Target, the DUF4054 domain-containing protein of Acinetobacter qingfengensis: MSVNFTNKPNYFFFAQALINFLQGKIQSGVITDSRHSFALATIYETFGQDLAASTANLDGILNIADNYYAGDDPQQKLIEQYRINAESNQIEFIFNEATVNAIKYGAELHAPDPTLYE

Starting minibinder: SRLERILRRLEHAINRLIIKFMRNPGSEEIREEVFEEMRELFEEYYEEVAEDDDTDEEELEFLREFIQYFMEEFDQAEKYAEKYIEEQEEEANQ

Backbone model:
Amino acid sequence: MSVNFTNKPNYFFFAQALINFLQGKIQSGVITDSRHSFALATIYETFGQDLAASTANLDGILNIADNYYAGDDPQQKLIEQYRINAESNQIEFIFNEATVNAIKYGAELHAPDPTLYE
Amino acid sequence: SRLERILRRLEHAINRLIIKFMRNPGSEEIREEVFEEMRELFEEYYEEVAEDDDTDEEELEFLREFIQYFMEEFDQAEKYAEKYIEEQEEEANQ
């Protein structure tokens, strides 16, 4: 009879924060090609204290973030693949080159609709 | 259950508002629009559940906690926006 919302993290908040970070790195020229790695600590700094106080995990955040797309084309995703290496504390992103270029020239990124994650 | 469907619809609507706010963290216009829409959503959904004769007090208390949780999420989003703006200003002033 009750809805279980206990420890339900706000994955869309964290996903959008991650996307803002990546977009900024593309527009500033830090990300220049289809592959780029970050230390996990750098990613967690984007989330600040909010992730440490929640039950959210990075895989859940990335499950939403990897469906962000440019312009009006849901197939023009930013993140094609990602790989987390917990031993080296790194994440590698493989980006869609066309999407990276579109972002450099001002294309909007859109989140997937929340109903897709029911 | 009926409450589960209502809460699921509320959660999706709130997540769309969070995305809208977070995409434009420096926009006062969007901030005001999002907070007005959030307030309207919480009032509408609270009234719908509270007016149902089948709703017991435990369910209503659960809904209040649910709404409070998302109000705290928006507080977190505001803190993010302040930090984001500060970081953009610092980069511009290097």
């Amino acid at each position: 009879m009750s809805v279980n919302f206990t420890n339900k993290p706000n994955y869309f908040f964290f996903a959008q924060a991650l996307i803002n970070f990546l977009q900024g790195k593309i527009q500033s020229g830090v990300i220049t090609d289809s592959r780029h790695s970050f230390a996990l600590a750098t990613i967690y700094e984007t989330f600040g204290q909010d992730l440490a106080a929640s039950t959210a995990n990075l895989d859940g955040i990335l499950n939403i973030a990897d469906n962000y797309y440019a312009g009006d084309d849901p197939q023009q995703k930013l993140i094609e693949q990602y790989r987390i290496n917990a031993e080296s504390n790194q994440i590698e992103f493989i980006f869609n080159e066309a999407t990276v270029n579109a972002i450099k020239y001002g294309a909007e990124l859109h989140a997937p609709d929340p109903t897709l994650y029911e | 259950s009926r409450l589960e469907r209502i809460l699921r619809r509320l959660e999706h609507a709130i997540n769309r508002l969070i995305i809208k706010f977070m995409r434009n963290p420096g926009s006062e216009e969007i901030r005001e629009e999002v907070f007005e829409e959030m307030r309207e959503l919480f009032e509408e959904y609270y009234e719908e559940v509270a007016e149902d004769d089948d709703t017991d007090e435990e369910e209503l208390e659960f809904l209040r906690e649910f709404i409070q949780y998302f109000m705290e999420e928006f507080d977190q989003a505001e803190k993010y926006a302040e930090k984001y703006i500060e970081e953009q200003e610092e980069e511009a002033n290097q």

Every structure and binding outcome here is a computed prediction, with nothing measured.

## Design 1

Against the target, the Arg8Tyr, Ile18Trp, Phe66Trp, Tyr69Asn form is predicted to perform far worse than the starting binder. Originally, Arg8 and Ile18 in helix 1 graze target Glu118 and rest against target Phe13, respectively. In helix 3, Phe66 meets target Phe5, and Tyr69 hydrogen-bonds to the target's Lys8 backbone. The variant has no reliable placement, so no single cause can be assigned, and the starting binder remains the current lead.

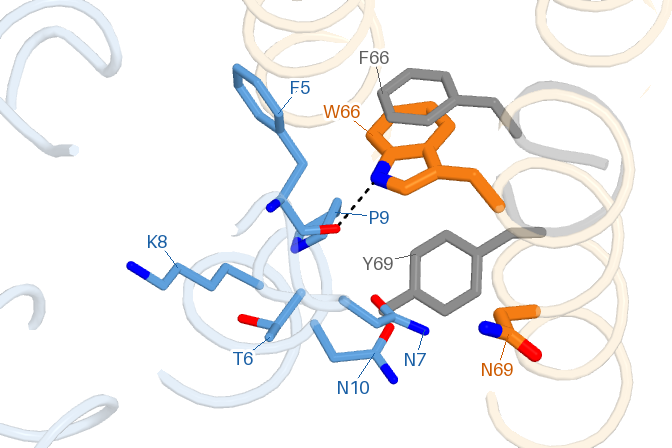
Tyr69Asn and Phe66Trp beside target Phe5 through Asn10, with old side chains gray, new ones orange and target residues blue. These views use one predicted model apiece and draw its polar contacts as dashes; a bond that most other predictions lack is treated as absent in the text.

## Design 2

Once Phe66Gln is introduced, the binder is predicted to bind more tightly. The ring's contact with target Phe5 gives way to hydrogen bonds with target Asn4 and the Phe5 backbone, while binder Tyr69 picks up contact with Phe5. An amide can both donate and accept hydrogen bonds, which probably suits the exposed polar groups of this target loop. Gln66 is carried forward in the current lead.

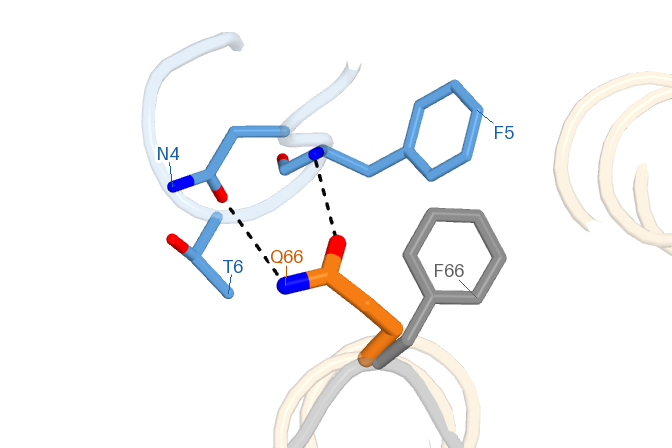
Phe66Gln with target Asn4, Phe5 and Thr6.

## Design 3

Under Arg23Tyr, the modelled interface becomes far weaker. Arg23, in helix 1, lies against target Gln16, forms a salt bridge with target Glu108 and hydrogen-bonds to the target's Leu109 backbone. With tyrosine, the binder cannot be placed with confidence. Losing the positive charge and flexible reach is a likely cause, and arginine stays.

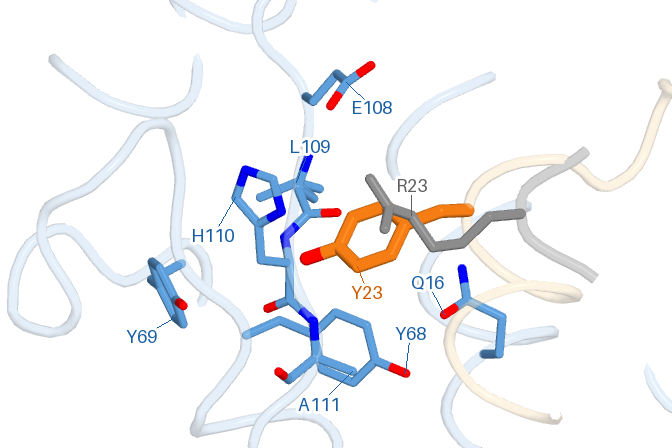
Arg23Tyr laid onto the earlier pose, near target Gln16, Glu108 and Leu109.

## Design 4

Entry for Glu4Asp, Glu58Asp, Tyr69Trp and Glu73Tyr: a predicted improvement on the current lead. In helix 1, Asp4 keeps contact with target Val3, exchanges Met1 for Asn4, and shifts its hydrogen bonding from the target's Ser2 backbone to that of Asn4 and Phe5. In helix 3, Asp58 only brushes target Met1, where glutamate had no lasting contact.

Trp69 retains the hydrogen bond to the target's Lys8 backbone but leans on Asn7 and Lys8 instead of Phe5 and Thr6. Glu73 engaged only target Asn10, whereas Tyr73 covers Pro9 and Asn10 and hydrogen-bonds to the Lys8 and Pro9 backbone. Elsewhere, binder Phe62 gains target Val3, while binder Asn15 and Ala77 lose their links to target Asn10 and Phe13. A closer fit along the target's N-terminal loop may explain the gain, though no substitution is isolated. All four enter the current lead.

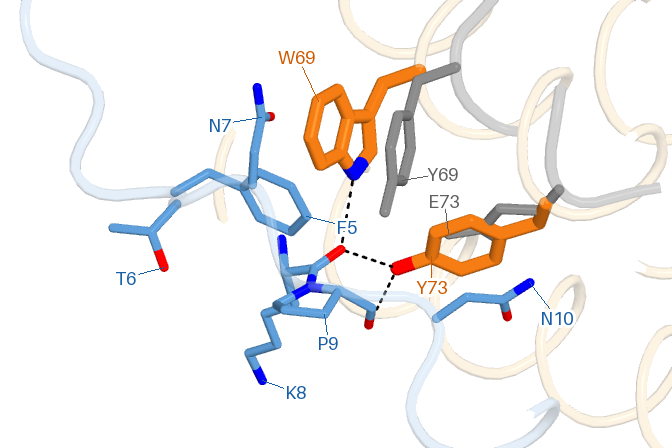
Tyr69Trp and Glu73Tyr along target Phe5 through Asn10.

## Design 5

The Met22Leu form is expected to perform far worse against the target than the current lead. Met22, in helix 1, spans target Phe13, Gln16 and Ala17. Leucine keeps the backbone hydrogen bond to target Asn20 but misses Ala17. Target Lys8 also loses its salt bridge with binder Glu11 and its packing with Trp69. The shorter, branched side chain may fit this helical surface poorly, so methionine stays.

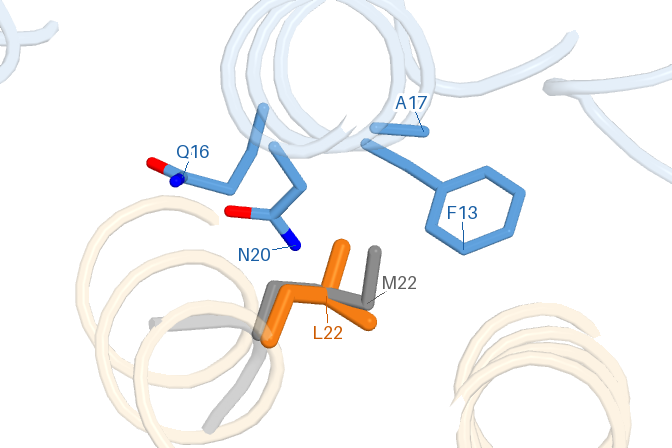
Met22Leu with target Phe13, Gln16, Ala17 and Asn20.

## Design 6

With Ile18Tyr introduced, the design becomes a much weaker binder in the prediction. Ile18 sits against target Phe13, whereas tyrosine makes no consistent target contact. Binder Ala77 now touches Phe13, without making up the difference. The site appears to suit a compact hydrophobic group better than a long ring with a polar tip. Ile18 is retained.

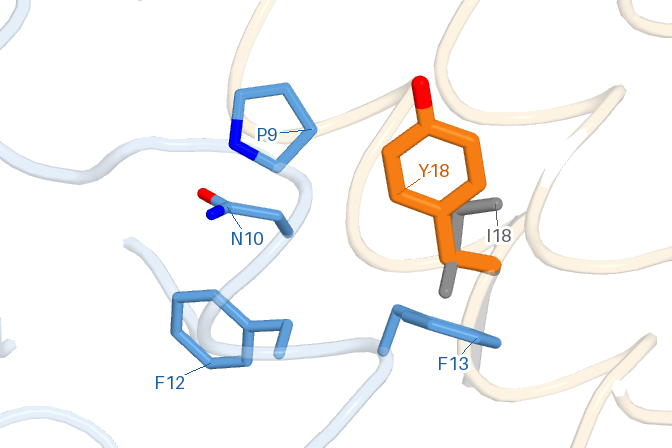
Ile18Tyr near target Pro9, Asn10, Phe12 and Phe13.

## Design 7

Under Met22Asp, Glu59His, Gln66Asp and Tyr80Glu, the computed interface weakens sharply, and no dependable binding arrangement emerges. In the current lead, helix 3 residues Glu59 and Gln66 touch target Met1 and Phe5, with Gln66 now hydrogen-bonding to target Asn7. Met22 and Tyr80 both cover target Phe13 and Ala17. Placing carboxylates on that nonpolar patch is plausibly costly, but the effects cannot be separated. The set is dropped.

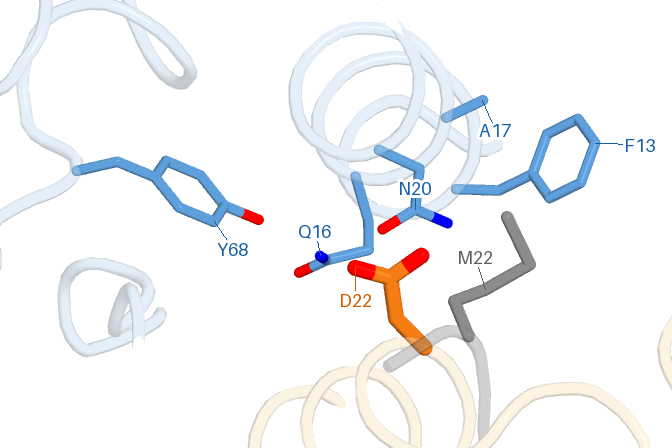
Met22Asp laid onto the earlier pose, near target Phe13, Gln16, Ala17 and Asn20.

## Design 8

Entry for Asp58Ile: essentially no predicted change from the current lead. Both side chains only skim target Met1. Exchanging a charge for a hydrophobic group seems to matter little at this edge of the interface, and Asp58 stays.

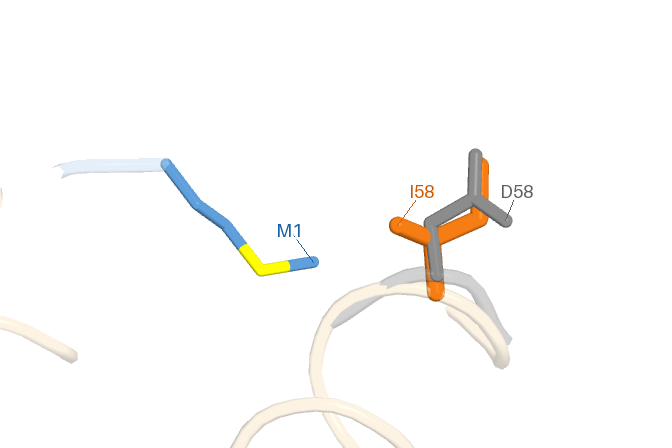
Asp58Ile beside target Met1.

## Design 9

Against the target, the Ser1Asp, Asp4Lys, Arg8Phe, Phe70Ala form fares far worse than the current lead in the model. The binder's first residue loses its hydrogen bond to the target's Ser2 backbone. Lys4 keeps only target Val3, giving up aspartate's hydrogen bonds, and Ala70 in helix 3 hardly reaches target Phe5, which Phe70 pressed against. Phe8 removes a positive charge near target Lys8 and contacts target Glu118. A looser hold on the target's N-terminus may outweigh that relief. None is kept.

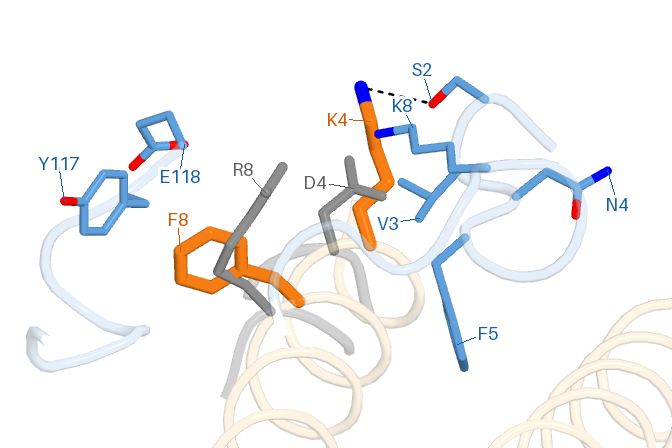
Asp4Lys and Arg8Phe with target Ser2 through Phe5, Lys8, Tyr117 and Glu118.

## Design 10

Once Glu11Trp, Arg16Asn, Gln76Arg and Tyr80Phe are introduced, predicted binding becomes far weaker. In helix 1, Trp11 and Asn16 preserve packing but forfeit salt bridges to target Lys8 and Asp113, respectively. In helix 3, Arg76 keeps target Asp50 but loses Phe13 and the hydrogen bond to Asn10, while Phe80 lacks the hydrogen bond to target Asn20. These polar losses may add up, though their shares are unknown. The current lead stands.

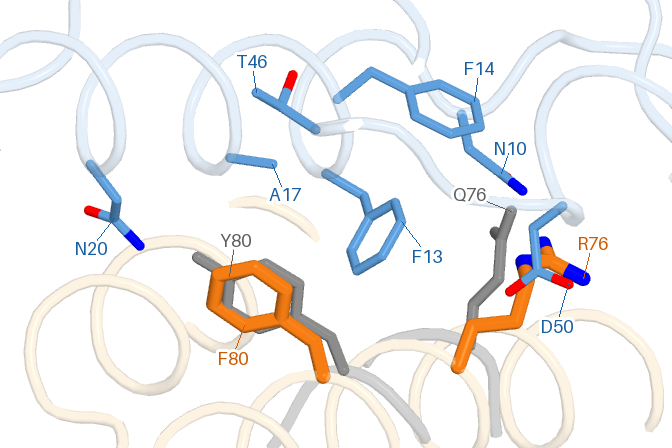
Tyr80Phe and Gln76Arg near target Asn10, Phe13, Ala17, Asn20 and Asp50.

## Design 11

Under Gln76His, the interface is expected to become much weaker. Histidine still touches target Phe13 and Asp50 but lacks glutamine's hydrogen bond to target Asn10. Binder Asn15 and Tyr73 gain hydrogen bonds with Asn10, Tyr73 reaches target Phe13, and binder Phe62 loses target Val3. The rigid ring may be unable to reproduce the amide's geometry, although these mixed changes do not explain so large a drop. Gln76 stays.

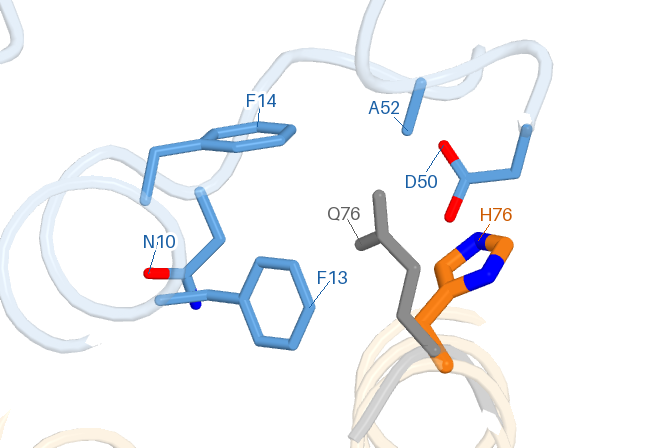
Gln76His with target Asn10, Phe13, Phe14, Asp50 and Ala52.

## Design 12

Entry for Gln76Met: a predicted regression from the current lead, though milder than with histidine. Methionine likewise keeps target Phe13 and Asp50 and loses the hydrogen bond to Asn10, which binder Asn15 again engages. Since methionine resembles glutamine in length and flexibility, the result suggests that the amide itself matters. Glutamine is retained.

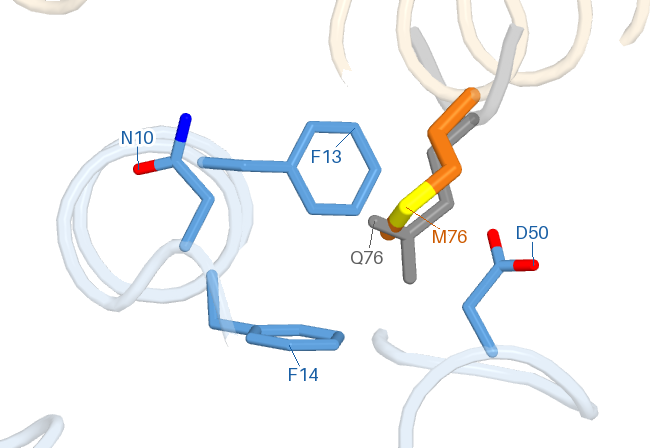
Gln76Met with target Asn10, Phe13, Phe14 and Asp50.

## Design 13

The Ser1Asn, Arg8Ile, Trp69His, Tyr80Phe form is computed to perform far worse than the current lead. Asn1 loses the bond to the target's Ser2 backbone, and Ile8 finds no stable partner. His69 touches target Thr6 in place of Asn7 and Lys8, giving up the backbone hydrogen bond. Phe80 still meets target Phe13, Ala17 and Asn20, but has no hydroxyl to bond with Asn20. The lost hydrogen bonds may contribute jointly, and the set is dropped.

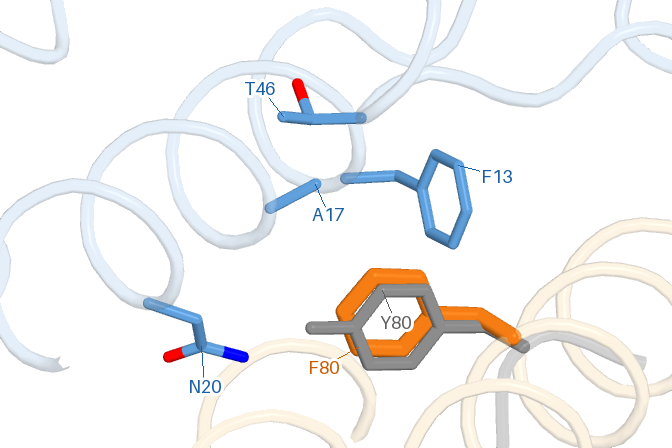
Tyr80Phe with target Phe13, Ala17, Asn20 and Thr46.

## Design 14

With Leu7Val, Met22Tyr, Gln66Leu and Tyr73Val in place, the binder is predicted to be far weaker, and its position on the target is uncertain. In the current lead, Leu7 in helix 1 joins Gln66 against target Phe5, Tyr73 follows the target's Lys8 to Asn10 loop, and Met22 lies beside target Phe13. Leucine and valine lack the side-chain hydrogen bonding of Gln66 and Tyr73, and tyrosine may crowd position 22. None is carried forward.

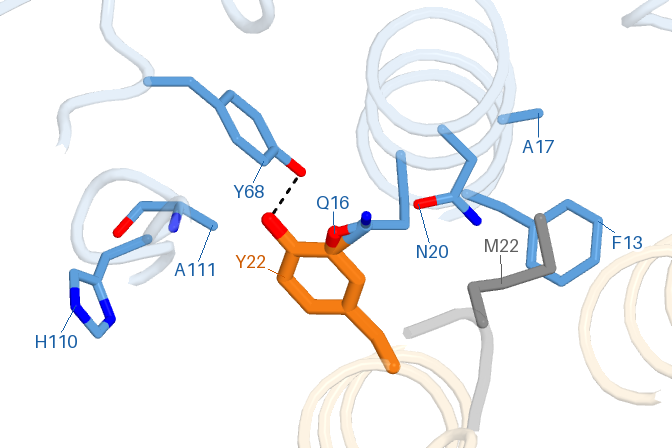
Met22Tyr near target Phe13, Gln16, Ala17 and Asn20.

## Design 15

Under Asp4Val, Arg16His, Ile18Leu and Ala77Pro, the predicted interface becomes far weaker, with no trustworthy model of the complex. The changes remove the Asp4 carboxylate near the target backbone and the arginine paired with target Asp113, and reshape the Ile18 contact with target Phe13. Ala77 scarcely meets Phe13, but proline could distort helix 3. The cause is unresolved, and the current lead stands.

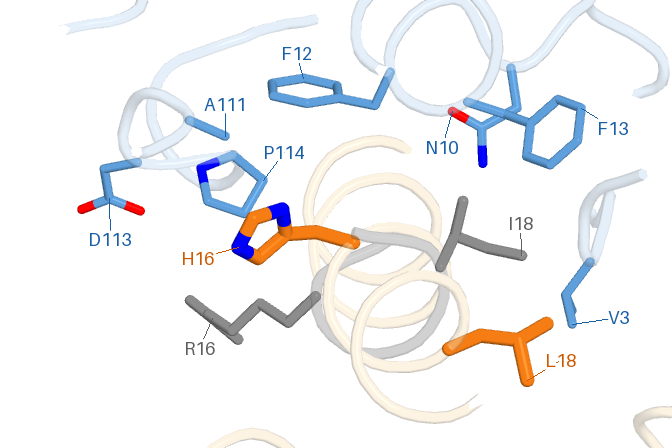
Arg16His and Ile18Leu near target Phe12, Phe13, Asp113 and Pro114.

## Design 16

Entry for Leu3Lys, Leu7Phe, Met22Lys and Tyr73Met: a large predicted regression, with no convincing placement on the target. Leu3 in helix 1 previously grazed target Val3, and Leu7 met target Phe5. Lys22 would bring charge to the target's Phe13 patch, while Met73 lacks the ring and hydroxyl that tyrosine presents to the target loop around Pro9. Any of these could contribute, and none is kept.

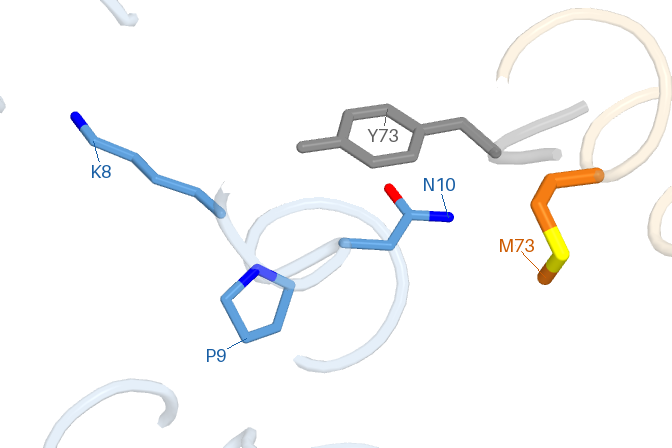
Tyr73Met laid onto the earlier pose, beside target Lys8, Pro9 and Asn10.

## What the predictions favor

Design 4 is the best overall, carrying Glu4Asp, Glu58Asp, Phe66Gln, Tyr69Trp and Glu73Tyr. It has a confidently modelled interface and is predicted to bind far better than the start.

Final sequence: SRLDRILRRLEHAINRLIIKFMRNPGSEEIREEVFEEMRELFEEYYEEVAEDDDTDEDELEFLREQIQWFMEYFDQAEKYAEKYIEEQEEEANQ

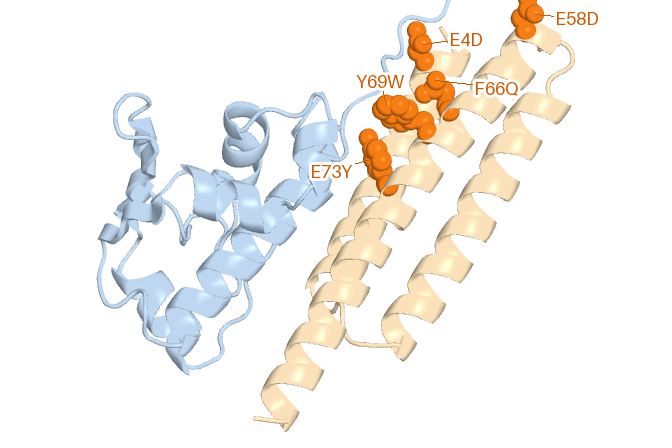
The final complex, with the target pale blue, the binder pale orange and side chains that differ from the start as orange spheres.

Along the target's N-terminal loop, the predictions favor hydrogen bonding combined with packing. Glutamine outperforms phenylalanine at binder position 66, while Asp4, Trp69 and Tyr73 are supported only as part of a group. Binder Leu7 and Phe70 supply hydrophobic contact with target Phe5, and position 58 accepts either aspartate or isoleucine.

Around target Phe13, the models prefer compact, nonpolar Ile18 and flexible, unbranched Met22 on the binder, with the Gln76 amide reaching target Asn10. Binder Arg23 supplies a long, positive side chain for target Glu108. The Glu11 and Arg16 salt bridges to target Lys8 and Asp113, and the Tyr80 hydrogen bond to target Asn20, also look worth preserving, though none is tested alone.

The clearest substitutions to avoid are tyrosine at binder position 18 or 23, leucine at 22, and histidine or methionine at 76. On evidence from combined changes only, the predictions also discourage charge against the target's Phe13 patch and proline within the binder's helix 3.